Antibody Fv variants against a UPF0033 domain-containing protein

A methionine on a target helix is the landmark of this site, with side chains from both antibody chains gathered around it in the starting model. The target is a UPF0033 domain-containing protein from the Terrabacteria group. Every structure and binding outcome described here comes from computation, and none from experiment.

Target sequence: MSNSADLAIADRWDAEDLGCGELVMKLRSRMLALNPGEIFELIATDEGAIIDIPAWCSLTGHTLAVAQPPRFLIRRKDS

Starting design: VH: QVQLVQSGAEVKKPGSSVKVSCKASGYTFSKVYLHWVRQAPGQGLEWIGVILPGFGKAAYNQKFKGRATITADKSTSTAYMELSSLRSEDTAVYYCARELQIDSIPEGALAVWGQGTLVTVSS VL: QIQLTQSPSSLSASVGDRVTITCSASSSIYFLYWYQQKPGKAPKAWIYKTSNLESGVPSRFSGSGSGTDYTLTISSLQPEDFATYYCQQAEGPPFTFGGGTKVEIK

Predicted complex (target, then binder):
Amino acid sequence: MSNSADLAIADRWDAEDLGCGELVMKLRSRMLALNPGEIFELIATDEGAIIDIPAWCSLTGHTLAVAQPPRFLIRRKDS
Amino acid sequence: QVQLVQSGAEVKKPGSSVKVSCKASGYTFSKVYLHWVRQAPGQGLEWIGVILPGFGKAAYNQKFKGRATITADKSTSTAYMELSSLRSEDTAVYYCARELQIDSIPEGALAVWGQGTLVTVSS
Amino acid sequence: QIQLTQSPSSLSASVGDRVTITCSASSSIYFLYWYQQKPGKAPKAWIYKTSNLESGVPSRFSGSGSGTDYTLTISSLQPEDFATYYCQQAEGPPFTFGGGTKVEIK
């Protein structure tokens, strides 16, 4: 994987400490607005994000390109 | 074929609870968003909430938070919506609906609907 | 919470007429969805992501718009098009619906 600083960030959101139930539904809405393969930058400080964001990506098929809490780079699935 | 089959009509007294079931078939239940929507007689559509069954956490319309509980049982591919403290204005047809997926990409539309469950709340 | 205002709430038109239904959002949204509902039946997904017709939807239907202003257009109204049409936003939650537009034959 190339350096994450070289990735084109299509959109970003600072979710602060929003709880992961609501967080992933808002994240899903924002991911729907991206083209396949585009990168979304999420900042999430909720303590559960460390577990829940990777789990959500695995279930939905998005690629978790960077996980350096509170920062997550998520690539929208291609198909 | 993708199918959503709901439990039968219910008649309830004010202050009681109702739990409507929605059995899914023909797709991978855990990986597709399932929504609950209601429609009071002669009225429009009102969104209640959504669950991704594999994730297990639901999100709700704030109007129903505290009264509505949406759950999913992956072993039976069945979702549930429970509404407590029923009032006469909760009389409606309750629908479950599955999101559209094109090549495993969710497109946001509610493409497959259950047949609806009439819940009547009266004294 | 994003509110959707549909106009008109009802309309009466003749077979062959061009019909336009509008849906206005209280704040900017990415995509708008349309549903057709006939009496006694569940809604049917009709148009997704603003302008894409669901499978089986006749080409006389089209959707357009961006930002806060969206339309559903029927280029030549047919008898089977008499129904109530609802818009919905997917920014949510909540994933709110518009109030509906009932289309009747004159």

Residues are numbered sequentially along each chain, with no antibody numbering scheme. The methionine is target M25, and nearby target R28 forms a salt bridge with heavy-chain E99. Each step mutates the best design so far, called the baseline, and is compared with it.

1. Light-chain G92→L replaces a CDR-L3 glycine that only grazes target K26 and S29. Predicted binding is reduced, and the glycine stays. The leucine finds no stable contact, and neighboring light-chain P93 comes off target M25. A bulky side chain here probably disturbs the loop while offering nothing in return.

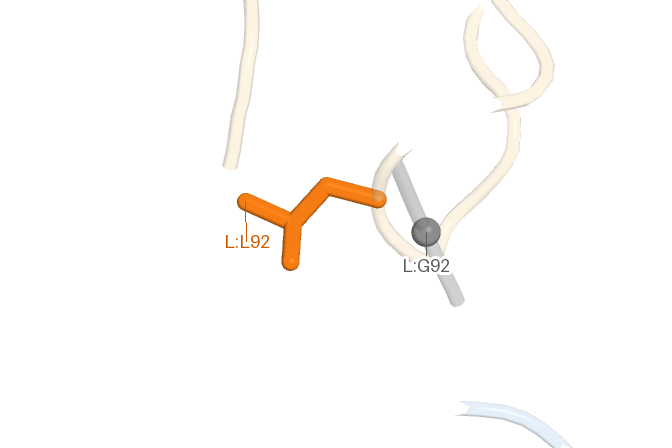
Light-chain G92→L, with the old side chain gray and the new one orange; target residues, blue in these close-ups, are too distant to appear here. The close-ups each come from a single predicted structure, whose polar contacts are dashed; the text goes by what most predictions agree on, which may be fewer bonds.

2. Heavy-chain L52→Y changes a CDR-H2 leucine that rests against target L59. The mutation is predicted to diminish binding and is dropped. The variant cannot be placed reliably on the target, so its contacts are unknown. The aromatic ring may be too large for the space that leucine fills.

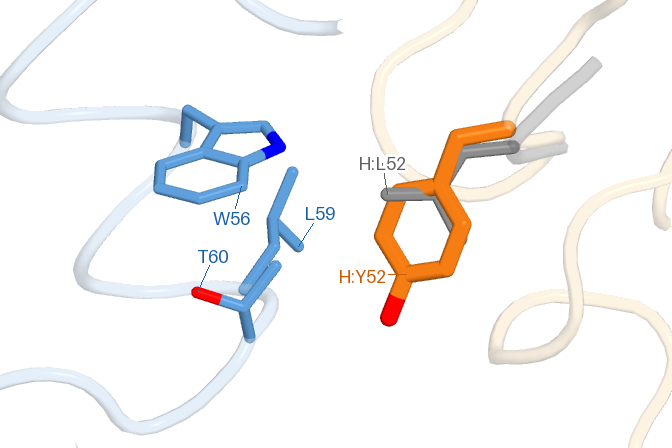
Heavy-chain L52→Y, shown with target W56, L59 and T60.

3. Light-chain A90→Y enlarges a CDR-L3 residue that makes a backbone hydrogen bond to target S29. Predicted binding is reduced, leaving the baseline as it is. Tyrosine keeps that bond but adds no contact, while heavy-chain A59 loses its packing against target M25. Accommodating the ring may shift the Fv on the helix.

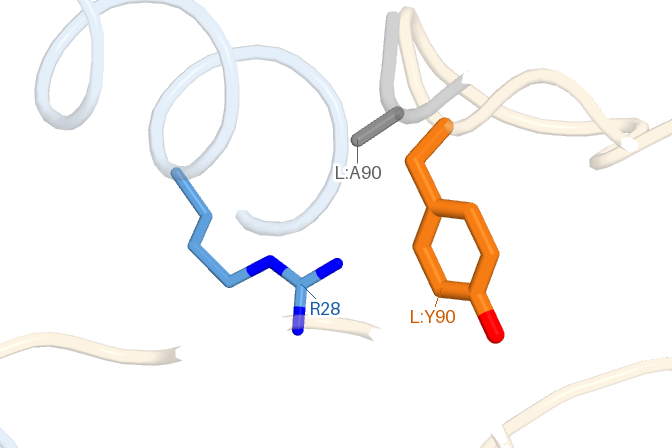
Light-chain A90→Y beside target R28.

4. Heavy-chain G54→F puts a ring on a CDR-H2 glycine that lies just within reach of target L59. This is predicted to diminish binding, and it is not kept. The phenylalanine does pack against target A55 and L59, and heavy-chain K31 also meets that leucine. However, heavy-chain A59 leaves target M25, and the CDR-H3 contacts around target K77 and S79 rearrange. The added packing seems to come at the expense of fit elsewhere.

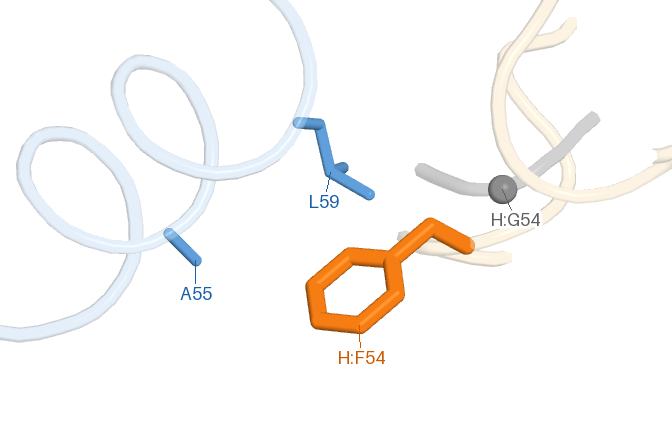
Heavy-chain G54→F with target A55 and L59.

5. Heavy-chain S104→M alters a CDR-H3 serine that has a backbone hydrogen bond to target K77. Predicted binding is essentially unchanged, so the baseline stands. Methionine only brushes that lysine, and packing is lost between heavy-chain A59 and target M25 and between heavy-chain P106 and target L32. Light-chain K49 also parts from the like-charged target R76, which may offset those losses.

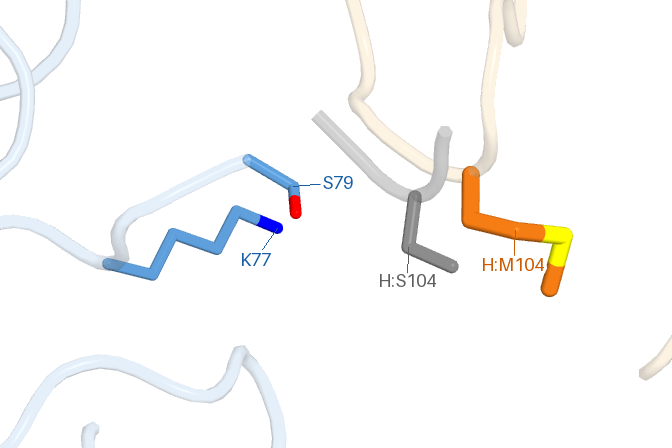
Heavy-chain S104→M near target K77 and S79.

6. Heavy-chain L52→V shortens the leucine lying against target L59. Predicted binding is greatly reduced, and leucine is retained. No dependable model of the complex emerges. Since both a larger and a smaller replacement fare worse, this position appears to need leucine's particular reach and shape, beyond being hydrophobic.

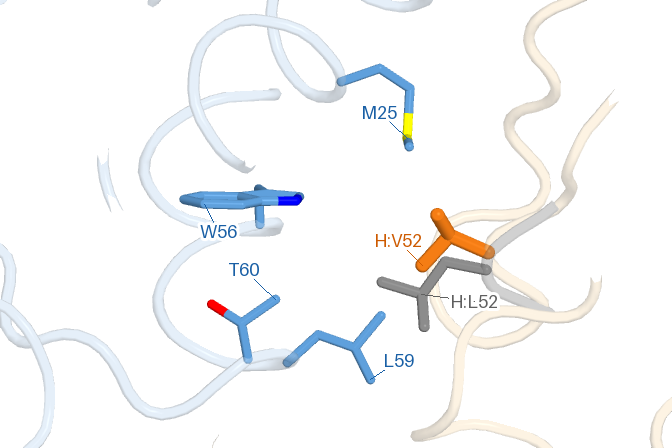
Heavy-chain L52→V overlaid on the baseline pose, with target M25, W56, L59 and T60.

7. Heavy-chain S104→G + light-chain A90→S changes two residues that make backbone hydrogen bonds, to target K77 and S29 respectively. Predicted binding is improved, and this variant becomes the baseline. The new serine keeps the bond to target S29 and adds a hydrogen bond to target R28, while the glycine hardly meets target K77. Heavy-chain K57 gains packing against target C20, as does light-chain K49 against target L32. A small hydroxyl group may suit the space beside the arginine, and glycine may relax CDR-H3, but this step cannot separate their effects.

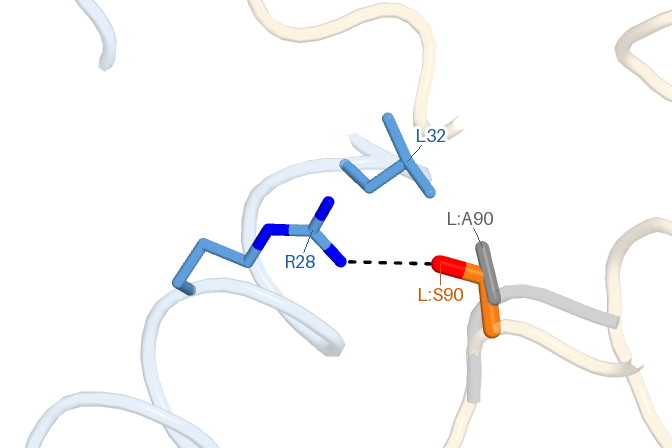
Light-chain A90→S with target R28 and L32.

8. Light-chain P93→A removes a CDR-L3 proline that sits against target M25 and K26. The mutation is predicted to boost binding and is carried forward. Alanine makes only faint contact with those residues, but light-chain G92 gains a backbone hydrogen bond to target S29, and heavy-chain P106 settles against target R28. The three contacts gained in step 7 disappear, including the bond from light-chain S90 to target R28. Releasing the proline's backbone constraint plausibly lets the loop lie better along the helix.

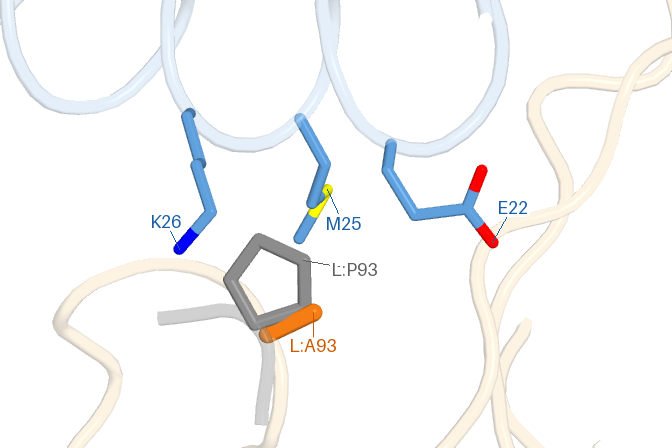
Light-chain P93→A alongside target E22, M25 and K26.

9. Heavy-chain Y33→L + A59→H changes two neighbors of target M25. The CDR-H1 tyrosine also packs against target R28 and hydrogen-bonds to target W56, while the CDR-H2 alanine also meets target E22. Predicted binding is sharply reduced, and neither mutation is kept. The complex is too uncertain for its contacts to be read. Leucine cannot supply the tyrosine's side-chain hydrogen bond, and histidine may crowd the helix, so either could be responsible.

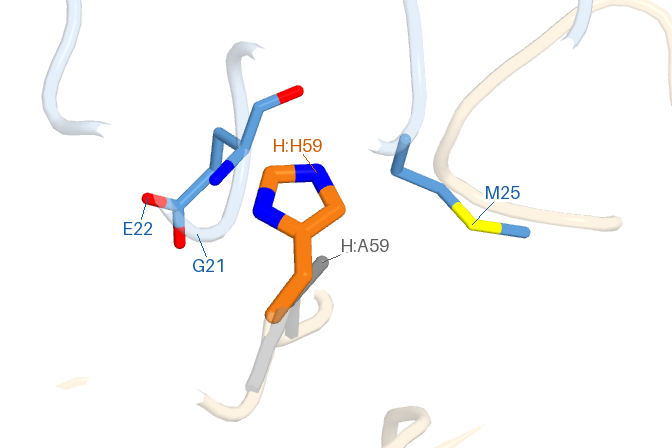
Heavy-chain A59→H overlaid on the baseline pose, with target G21, E22 and M25.

10. Heavy-chain I105→R + P106→S replaces two nonpolar CDR-H3 residues, the isoleucine lying against target K77 and the proline against target R28 and L32. The pair is predicted to diminish binding and is set aside. The new arginine packs against target T60, G61 and K77 and hydrogen-bonds to the backbone of that threonine, but the serine only skims the target. Light-chain Y30 gains packing, light-chain G92 loses its bond to target S29, and light-chain K49 comes close to target R76. Lost proline packing and charge repulsion may outweigh the gains, though neither mutation is tested alone.

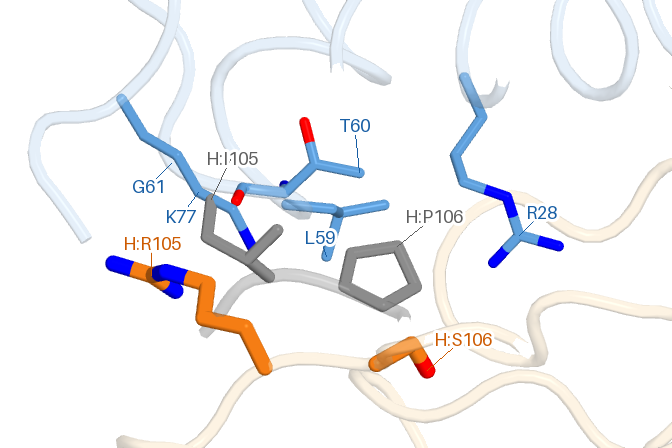
Heavy-chain I105→R + P106→S, with the old binder overlaid on the new pose beside target R28, L59, T60, G61 and K77.

11. Heavy-chain Y33→Q + light-chain G92→T exchanges the tyrosine that contacts target M25, R28 and W56, along with the glycine whose backbone bonds to target S29. Predicted binding is greatly reduced, and the baseline holds. The variant has no trustworthy placement on the target. Both variants lacking the tyrosine fare very poorly, which suggests that it matters. Still, replacing the glycine alone is unfavorable in step 1, so the cost may be shared.

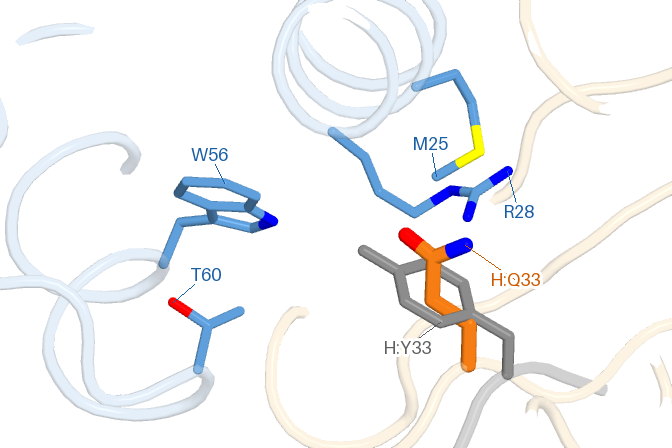
Heavy-chain Y33→Q among target M25, R28, W56 and T60.

12. Light-chain S90→A restores the starting residue where serine now only brushes target S29. Predicted binding is about the same, and serine remains in the baseline. Alanine makes the same marginal contact. The hydroxyl therefore seems dispensable in this background, where its bond to target R28 is already absent. Together with step 3, this suggests that small size matters more here than polarity.

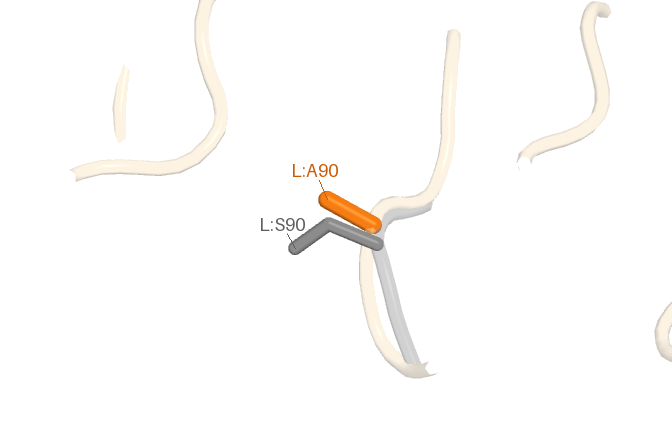
Light-chain S90→A, with no target residue near enough to be drawn.

13. Heavy-chain A58→V adds branching to a CDR-H2 alanine in slight contact with target G21 and E22. Predicted binding is reduced, so alanine is kept. Valine merely grazes target G21. On either side of it, heavy-chain K57 and A59 lose their packing against target D52 and M25 respectively, and heavy-chain P106 leaves target R28. CDR-L1 gains contacts, but apparently too little to make up for unsettling CDR-H2.

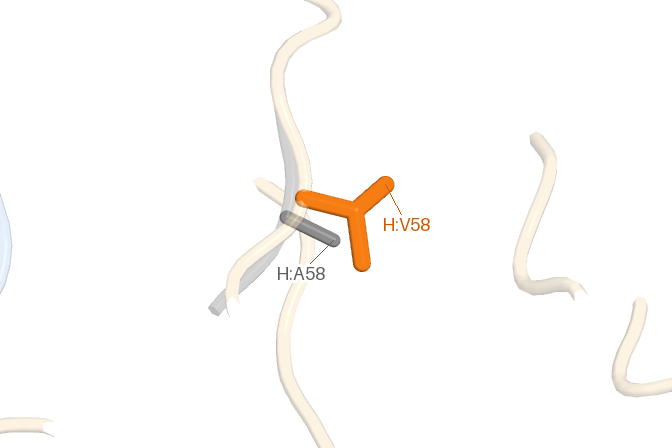
Heavy-chain A58→V, with no target residue in drawing range.

14. Light-chain Y30→K swaps a CDR-L1 tyrosine that leans on target A33 for a flexible, positively charged residue. The change is predicted to boost binding and joins the baseline. Lysine scarcely touches that alanine. Heavy-chain K57 regains target C20, the backbone bond to target S29 passes from light-chain G92 to E91, and heavy-chain Y33 loses its packing against target M25. These mixed changes do not clearly explain the improvement.

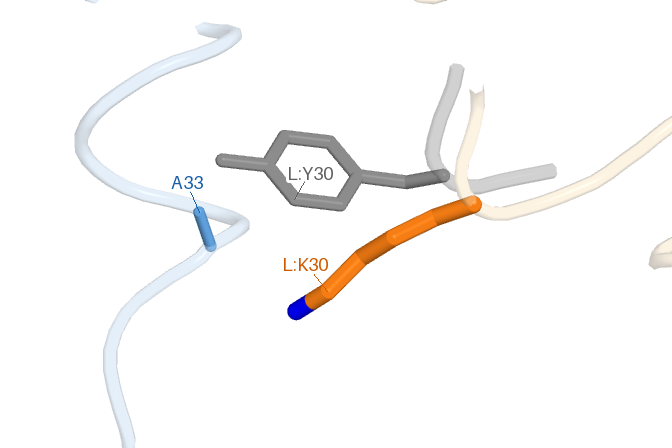
Light-chain Y30→K next to target A33.

15. Heavy-chain A58→E places an acidic side chain where alanine lightly contacts target G21 and E22. It is predicted to diminish binding severely and is discarded. Glutamate makes almost no contact. The backbone hydrogen bonds from heavy-chain Y60 to target E22 and from light-chain E91 to target S29 are lost, although some packing returns elsewhere. As with valine, size may be a problem, and repulsion from target E22 could account for the larger penalty.

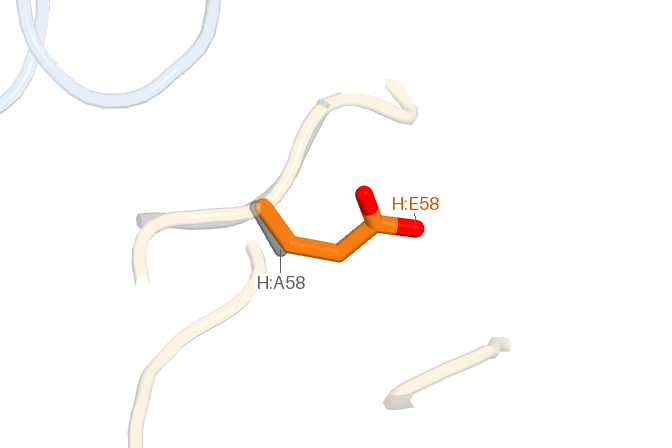
Heavy-chain A58→E, with no target residue close enough to show.

16. Light-chain E91→D shortens the CDR-L3 residue that now has the backbone hydrogen bond to target S29. Predicted binding is effectively unchanged, and glutamate stays. With aspartate, the bond gives way to a faint contact. This suggests that neither side-chain length nor that particular bond is decisive.

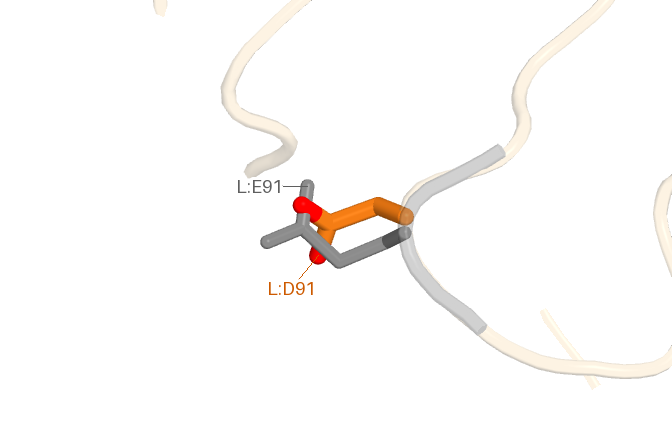
Light-chain E91→D, with the target too distant to be drawn.

17. Heavy-chain K31→W + A59→M enlarges a CDR-H1 lysine that just reaches target L59 and the alanine nestled against target E22 and M25. Predicted binding is strongly reduced, and both mutations are dropped. The modelled complex is too uncertain to assign contacts. As in step 9, a larger residue at heavy-chain position 59 may collide with the helix, but the tryptophan could also be the cause.

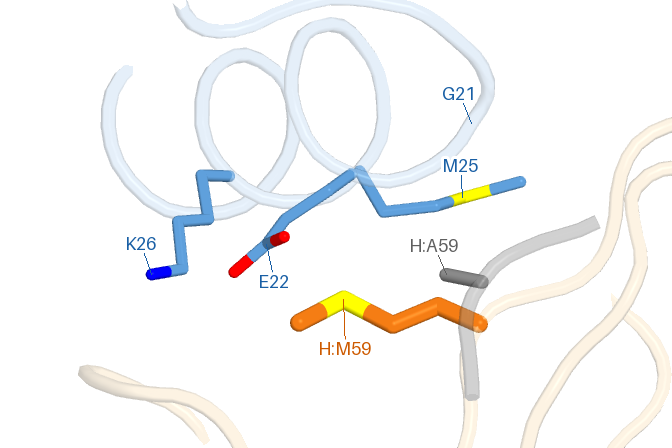
Heavy-chain A59→M with target G21, E22, M25 and K26.

The best design overall is the baseline from step 14, whose predicted binding is greatly improved over the start and whose interface is modelled with confidence. It carries heavy-chain S104→G and light-chain Y30→K + A90→S + P93→A.

Final design: VH: QVQLVQSGAEVKKPGSSVKVSCKASGYTFSKVYLHWVRQAPGQGLEWIGVILPGFGKAAYNQKFKGRATITADKSTSTAYMELSSLRSEDTAVYYCARELQIDGIPEGALAVWGQGTLVTVSS VL: QIQLTQSPSSLSASVGDRVTITCSASSSIKFLYWYQQKPGKAPKAWIYKTSNLESGVPSRFSGSGSGTDYTLTISSLQPEDFATYYCQQSEGAPFTFGGGTKVEIK

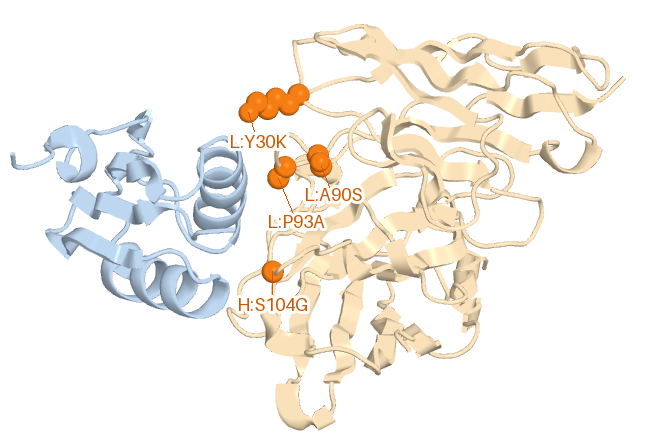
The whole final complex, with the target pale blue, the binder pale orange and the side chains that differ from the start as orange spheres.

The predictions favor a binder that covers the target's hydrophobic helical surface and pairs with the charges beside it. Heavy-chain V50 and A59 and light-chain F95 surround target M25. The aromatic heavy-chain F55 lies against target V24, D52 and W56, and heavy-chain L52 meets target L59, where leucine is preferred to tyrosine or valine. Salt bridges join the acidic heavy-chain E99 to target R28 and the basic heavy-chain K57 to target D52. Heavy-chain Y33 offers both a ring for target R28 and a hydrogen bond for target W56. The nonpolar heavy-chain I105 covers target K77 and S79, and its neighbor P106 rests on target R28.

Around this core, the predictions favor small residues: glycine at heavy-chain 54 and light-chain 92, alanine at heavy-chain 58 and light-chain 93, and alanine or serine at light-chain 90. Lysine is preferred to tyrosine at light-chain 30, for no clear structural reason. The models argue against bulk at the small positions, even when it adds contacts, and especially against glutamate at heavy-chain 58, near target E22. Replacing heavy-chain Y33 or enlarging heavy-chain A59 also looks unfavorable, although that evidence comes only from paired mutations.